# Fitting an antibody to a putative restriction endonuclease domain

The binder, an antibody Fv, covers a largely hydrophobic surface of strands, loops and a helix on a putative restriction endonuclease domain-containing protein from Gammaproteobacteria. Every statement about binding here comes from structure prediction, and nothing has been measured.

Target: MIALLLIEVADSSYRYDQKTKIPLYARHSIAEVWLFDLTHQSVEVYNAPQPSGYSQRQIARAGQQLSPRLLPKVVVNLTELFEP

Starting design: VH: EVQLVESGAEVKKPGASVKVSCKASGYRFRFAGIHWVRQAPGQRLEWMGWIIILFNLAKYSQKFQDRVTITRDTSASTAYMELSSLRSEDTAIYYCARRNKYEILIPPDLGGAHLRYWGQGTLVTVSS VL: QSALTQPASVSGSPGQSITISCTGTSSGDGIFDAVSWFQQHPGKAPKLMLYDFSKRPSGVSSRFSGSKSGNTASLTISGLQAEDEADYYCSSVQDEFTVVFGGGTKLTVL

The predicted pose of the binder on its target:
């Protein structure tokens, strides 16, 4: 039940989404959030939700691989993902 | 602008398999899942399963899990549903659908299946 | 196993308001959440009318509204029109990854 993952794709409204949605996801105890920025070809990964927000944030880019913390057998290759 | 275009109608005999395709356009295919829903004549909608395209990870309704396989081809922006061991009661229109929101949520607790975009439906007829 | 119960049929006259209910079973393991409503005319694919109990996608008339009370979601159609005559289905999250549809409600406009 508690293995929650949300993946969103950000465009020109990227900063607005961080200001308004990310704290809401933390308050709802969504365990992990990936925010894709297609303009800058990066992924922000949020973990460790608390009522005040996520306590952990990482940035990943092309050349790296990501796995959801609660789905470790799933591997996403960011180079392939950001290719058009 | 989001479009889902399904393959054409099929006529099958009992015991055969059918594979329906769903070609997506108007968005980045990997960033939204594809659901499959069928409807037998005069019957209710039945959810069959979905695929998380980004992860190539499919989840199925308990009713269909032994006979259905949902896959995708990202280079073709196409999802597939294959139903095996067909019976006459599998005669139905098979739809693919995508959620309203351009996101992936696992498991859904804020989103659910907000199936905004639907394919035109594929009639599969199973008769001897 | 979770099920969604809808009335088999409802009817109303042009200009009136009608309400269609969708009730989840409270079996303990069943989830009743993220309810969506779909309109389906004969021979057509379903059309999303409401999601997350009450939110309208763009292009859907404000005559369609929704609410929730406990394990019951409601679709209300105000100012009933002839083109509203259709089948209406609710859907809910069933568990972590799966979805269930209600049995459908046939709306007749008299």
């Amino acid at each position: 039940m508690i293995a929650l993952l949300l993946i969103e794709v950000a465009d020109s409204s990227y900063r607005y989404d961080q200001k308004t949605k990310i704290p809401l996801y933390a308050r709802h105890s969504i365990a992990e959030v990936w925010l894709f920025d297609l303009t800058h070809q990066s992924v922000e990964v949020y973990n460790a939700p608390q009522p005040s927000g996520y306590s952990q944030r990482q940035i990943a880019r092309a050349g790296q691989q990501l796995s959801p913390r609660l789905l470790p057998k799933v591997v996403v290759n960011l180079t392939e993902l950001f290719e058009p | 602008e989001v479009q889902l275009v399904e393959s054409g109608a099929e006529v099958k005999k009992p015991g055969a398999s059918v594979k329906v395709s769903c070609k997506a356009s108007g968005y980045r295919f990997r960033f939204a899942g594809i659901h499959w829903v069928r409807q037998a004549p005069g019957q209710r909608l039945e959810w069959m399963g979905w695929i998380i395209i980004l992860f190539n990870l499919a989840k199925y309704s308990q009713k269909f899990q032994d006979r259905v396989t949902i896959t995708r081809d990202t280079s073709a922006s196409t999802a597939y549903m294959e139903l095996s061991s067909l019976r006459s009661e599998d005669t139905a229109i098979y739809y693919c659908a995508r959620r309203n929101k351009y996101e992936i949520l696992i498991p859904p607790d804020l989103g659910g299946a907000h199936l905004r975009y639907w394919g035109q439906g594929t009639l599969v007829t199973v008769s001897s | 196993q979770s099920a969604l119960t809808q009335p088999a049929s409802v009817s109303g006259s042009p200009g009136q308001s009608i309400t269609i209910s969708c009730t989840g079973t409270s079996s303990g393991d069943g989830i009743f959440d993220a309810v969506s409503w779909f309109q389906q005319h004969p021979g057509k694919a379903p059309k999303l009318m409401l999601y997350d109990f009450s939110k309208r996608p763009s292009g859907v008339s404000s005559r369609f509204s929704g609410s929730k009370s406990g394990n019951t979601a409601s679709l209300t159609i105000s100012g009933l029109q002839a083109e509203d005559e259709a089948d209406y289905y609710c859907s809910s999250v069933q568990d972590e990854f799966t979805v269930v549809f209600g049995g459908g409600t046939k709306l007749t406009v008299l």

H: and L: mark the binder's heavy and light chains, and unprefixed residues are the target's. Numbering is sequential along each chain. Each trial is compared with the reference, the best design so far.

## Trial 1

H:F31 rests against V9, F36, L38 and L81, while H:E103 lies near the like-charged E8. What do H:F31I and H:E103V do?

Result: Computed binding goes down. H:V103 touches E8 without the repulsion, but H:I31 reaches only V9. Losing the ring's broad hydrophobic contact probably outweighs any electrostatic relief.

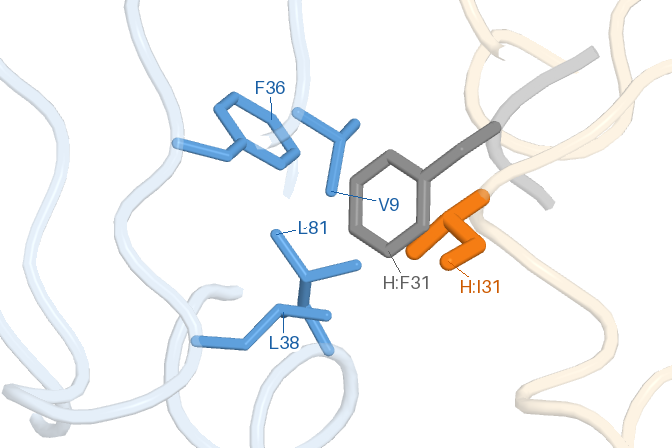
H:F31I beside V9, F36, L38 and L81, with the old side chain gray, the new one orange and the target blue. Here and below, any dashes link polar atoms that lie close in one sampled model; the discussion ignores those that don't recur across predictions.

## Trial 2

H:F55 contacts L5, I7, W34, P68, L71, V74 and V76, H:P107 meets L4, and H:L110 has no lasting contact. How do H:F55L, H:P107G and H:L110Y fare?

Result: Computed binding holds about level. H:L55 keeps only V74, H:G107 grazes A3, and H:Y110 stays clear. Despite its many neighbors, the ring at H:55 seems dispensable.

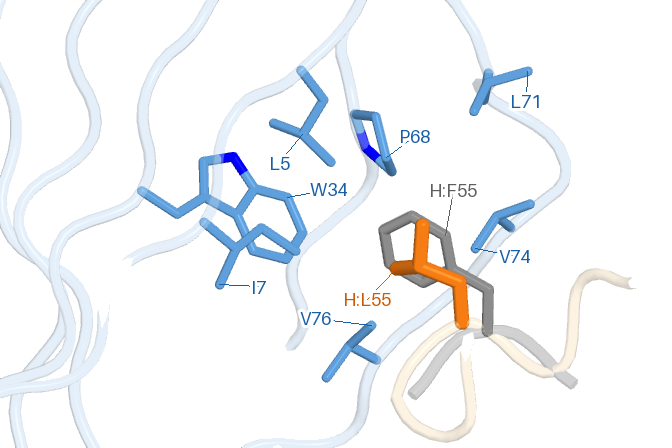
H:F55L with L5, I7, W34, P68, L71, V74 and V76.

## Trial 3

H:L54 lies against F36, V76 and L81. H:I104 touches I7 and hydrogen-bonds to it, backbone to backbone. What follows from H:L54G and H:I104G?

Result: Computed binding goes down sharply. The backbone bond survives, but H:G54 only brushes V76 and L81. The binder shifts, and H:R30 gains a salt bridge to E83 and hydrogen bonds to the E83 and P84 backbones. These apparently cannot replace two hydrophobic side chains.

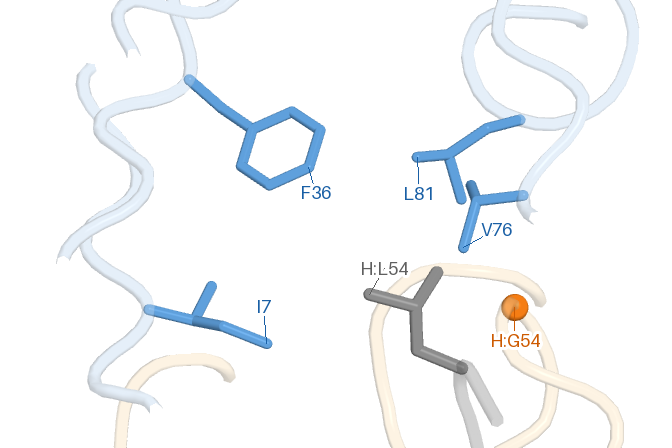
H:L54G with I7, F36, V76 and L81.

## Trial 4

H:L105 touches L6, and H:I106 meets L5 through both packing and a backbone hydrogen bond. What about H:L105Q with H:I106V?

Result: Computed binding hardly moves. H:Q105 skims L5 and L6, and H:V106 loses its hold on the target. The contacts do not explain why this costs so little.

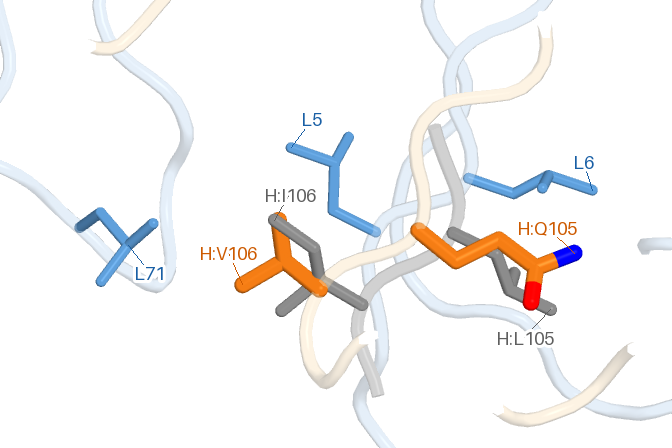
H:I106V and H:L105Q with L5, L6 and L71.

## Trial 5

H:R30 and H:F31 share L81, H:F55 sits in the patch around W34, and H:I106 pairs with L5. What happens with H:R30Y, H:F31Y, H:F55E and H:I106L?

Result: Computed binding goes far down, and the binder cannot be placed reliably. Burying a charge at H:55 or a hydroxyl at H:31 is plausibly costly, though neither is isolated.

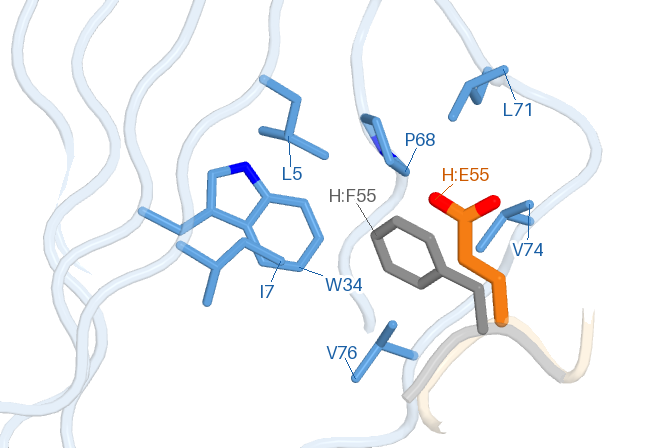
H:F55E, laid onto the reference pose, with L5, I7, W34, P68, L71, V74 and V76.

## Trial 6

H:R30 again starts on L81, H:F55 around W34 and H:I106 on L5, while L:I31 has no regular partner. How do H:R30N, H:F55L, H:I106L and L:I31N compare?

Result: Computed binding goes up, and all four mutations enter the reference. H:N30 keeps L81, H:L55 touches I7 and V74, and L:N31 stays off the target. H:L106 bonds to the backbones of both L4 and L5, so more extensive strand pairing may contribute.

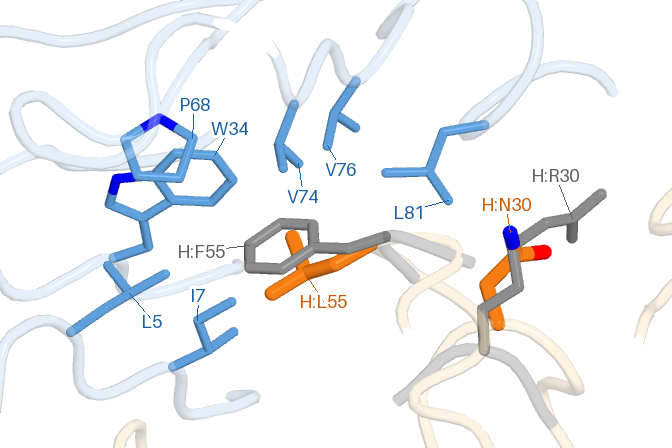
H:F55L and H:R30N with L5, I7, W34, P68, V74, V76 and L81.

## Trial 7

H:F31 spans V9, F36, L38 and L81, H:L55 touches I7 and V74, and H:I104 pairs with I7. Where do H:F31I, H:L55V and H:I104A lead?

Result: Computed binding goes down steeply, leaving no trustworthy arrangement of the complex. Shrinking three hydrophobic side chains together probably leaves too little to cover this surface.

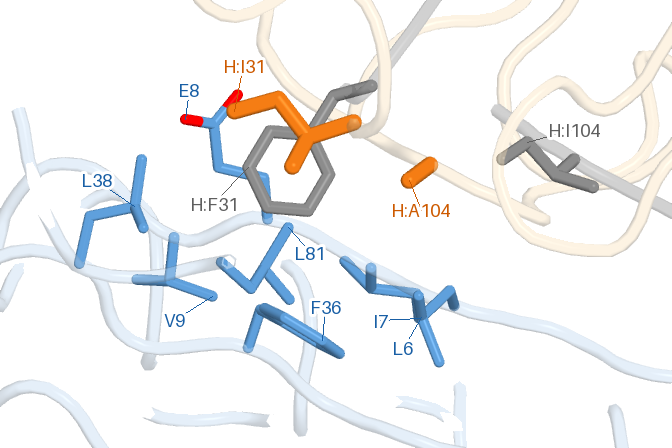
H:F31I and H:I104A with L6, I7, E8, V9, F36, L38 and L81.

## Trial 8

H:L57 touches V74, and H:L106 pairs with L4 and L5. What is the effect of H:L57P and H:L106I?

Result: Computed binding goes down by a wide margin. H:I106 preserves the contacts at its position, whereas H:P57 loses V74. Proline is the likelier cause, since it also removes a backbone NH and may distort CDR-H2.

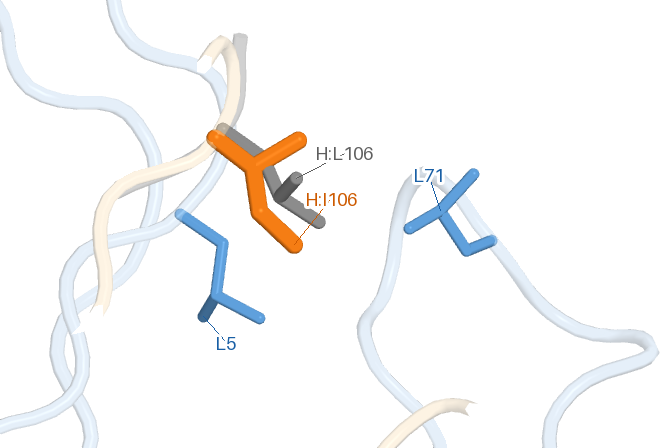
H:L106I with L5 and L71.

## Trial 9

H:F31 and H:Y102 both touch V9, H:L55 meets I7 and V74, and H:L106 pairs with L4 and L5. What comes of H:F31Y, H:L55V, H:Y102M and H:L106I?

Result: Computed binding goes down heavily, with the binder's position uncertain. H:F31Y and H:L55V have each appeared in another such collapse, making them suspects without singling out either.

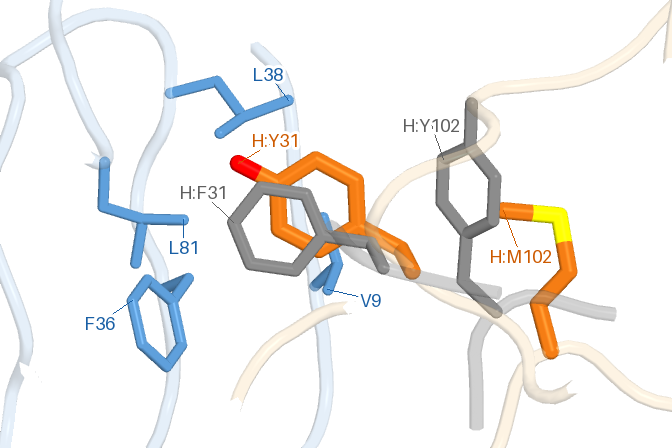
H:F31Y and H:Y102M with V9, F36, L38 and L81.

## Trial 10

H:R28 touches L38, H:F31 covers V9, F36, L38 and L81, and H:P107 meets M1 and A3. How do H:R28Y, H:F31L and H:P107S perform?

Result: Computed binding goes down. H:Y28 adds F82, E83 and P84, but H:L31 loses L38 and H:S107 loses M1. New contacts at the rim seem not to repay these losses.

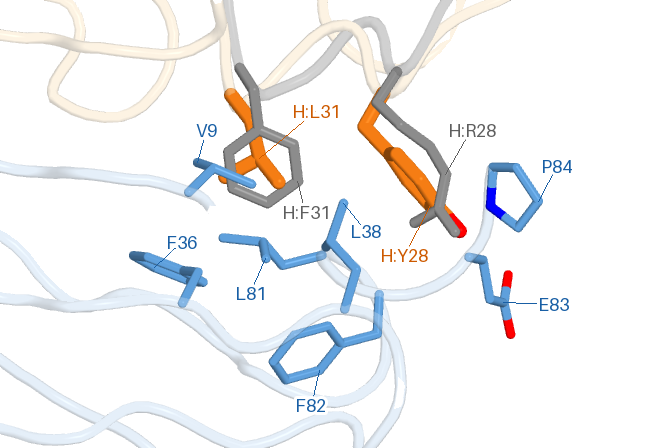
H:F31L and H:R28Y with V9, F36, L38, L81, F82, E83 and P84.

## Trial 11

H:L105 lies on L6, next to the pairing of H:L106 with L4 and L5. What do H:L105T and H:L106I bring?

Result: Up goes computed binding, and both mutations join the reference. H:T105 touches A3 as well as L6, and H:I106 keeps both backbone partners. These β-branched residues favor extended backbones, which may suit strand pairing. The outcome also strengthens the case against proline in trial 8.

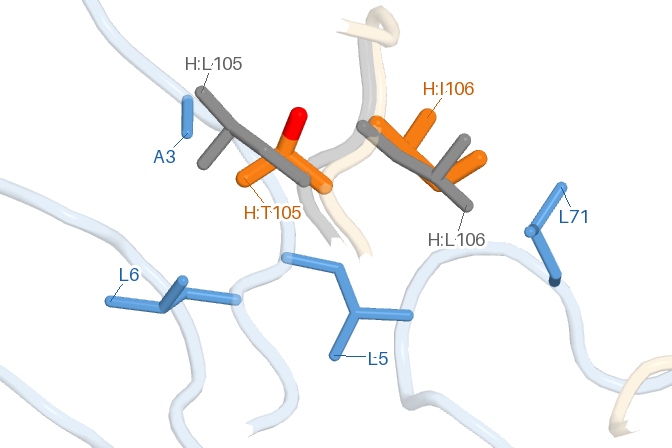
H:L106I and H:L105T with A3, L5, L6 and L71.

## Trial 12

H:A32, H:L110 and L:D95 make no persistent contact with the target. What happens under H:A32G, H:L110Y and L:D95S?

Result: Computed binding goes down. None of the new residues engages the target, yet H:T105 loses A3. The contacts explain little, though an indirect change in loop shape is possible.

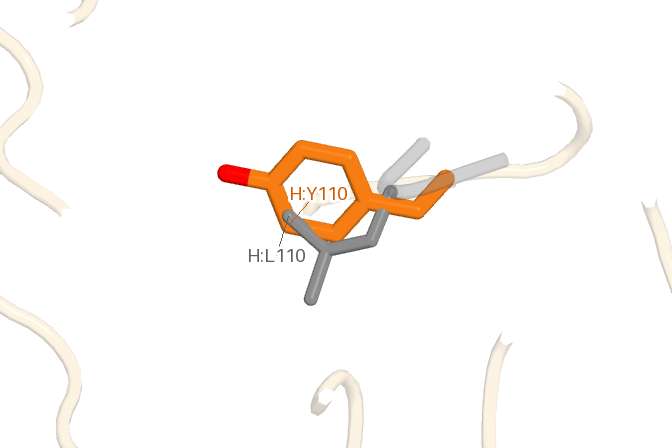
H:L110Y, with no target residue close enough to draw.

## Trial 13

H:I106 pairs with L4 and L5, and H:P107 lightly brushes M1 through L4. How does the design respond to H:I106V and H:P107T?

Result: Computed binding goes down. H:V106 loses the bond to L4, H:T107 only grazes A3, H:E103 leaves L6, and H:T105 leaves A3. A shorter side chain and the loss of proline's rigidity may together loosen CDR-H3.

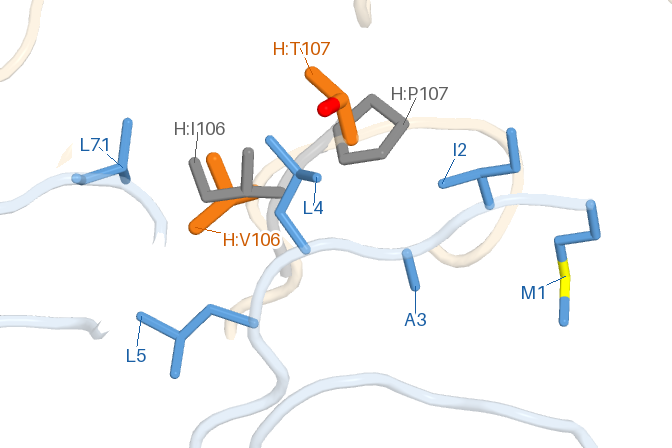
H:I106V and H:P107T with M1, I2, A3, L4, L5 and L71.

## Trial 14

H:G33 has no consistent contact, H:L54 touches I7, F36, V76 and L81, and H:I106 pairs with L4 and L5. What do H:G33I, H:L54I and H:I106L change?

Result: Computed binding goes up, and the reference takes all three. H:I54 keeps F36 and L81, while H:L106 retains its backbone bonds and turns its side chain from L5 to L71. H:F31 gains I7, L:E96 gains M1, and H:T105 loses L6. H:I33 stays off the target but might brace the loops.

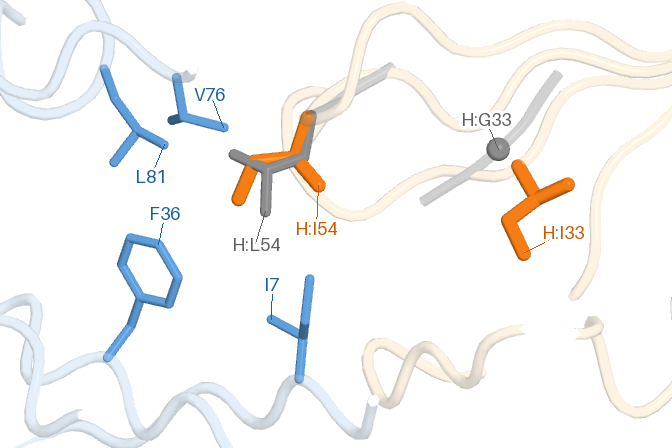
H:L54I and H:G33I with I7, F36, V76 and L81.

## Trial 15

H:N30 grazes L81, H:F31 covers I7, V9, F36 and L38, and H:E103 touches L6 near E8. What results from H:N30I, H:F31E and H:E103Y?

Result: Computed binding goes down. H:I30 settles against L81 and H:Y103 skims L6, I7 and E8, but H:E31 retains only V9. A carboxylate probably suits this nonpolar patch poorly.

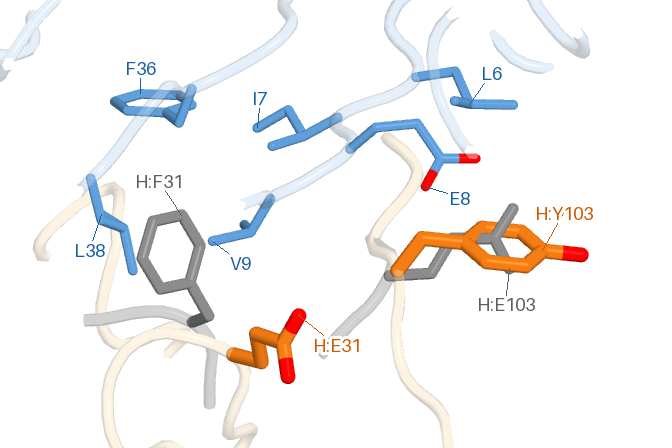
H:F31E and H:E103Y with L6, I7, E8, V9, F36 and L38.

## What this target wants

The best design comes from trial 14, with computed binding far above the start and a confidently predicted interface. It carries H:R30N, H:G33I, H:L54I, H:F55L, H:L105T, H:I106L and L:I31N.

Final design: VH: EVQLVESGAEVKKPGASVKVSCKASGYRFNFAIIHWVRQAPGQRLEWMGWIIIILNLAKYSQKFQDRVTITRDTSASTAYMELSSLRSEDTAIYYCARRNKYEITLPPDLGGAHLRYWGQGTLVTVSS VL: QSALTQPASVSGSPGQSITISCTGTSSGDGNFDAVSWFQQHPGKAPKLMLYDFSKRPSGVSSRFSGSKSGNTASLTISGLQAEDEADYYCSSVQDEFTVVFGGGTKLTVL

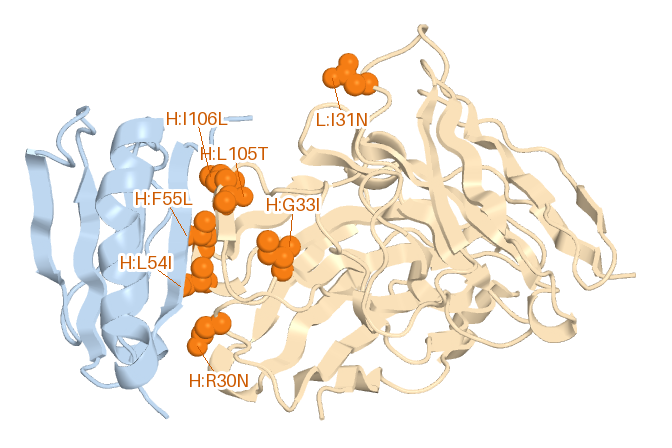
The final complex, with the target pale blue, the binder pale orange and side chains that differ from the start as orange spheres.

The predictions favor a CDR-H3 that pairs with the target's first strand, H:104 bonding to I7 and H:106 to L4 and L5. They favor isoleucine at H:104, threonine at H:105, leucine or isoleucine at H:106 and proline at H:107.

Alongside that strand, they favor hydrophobic side chains: phenylalanine at H:31 against I7, V9, F36 and L38, isoleucine or leucine at H:54 against F36 and L81, and leucine at H:55 against L5, I7, W34 and V74. Every trial replacing H:F31 lowers computed binding, even when the like charge near E8 is also removed.

The predictions argue against charge at H:31 or H:55, valine at H:55, very small residues at H:54 or H:104, and proline at H:57. Because mutations always come in groups, each of these preferences remains an inference.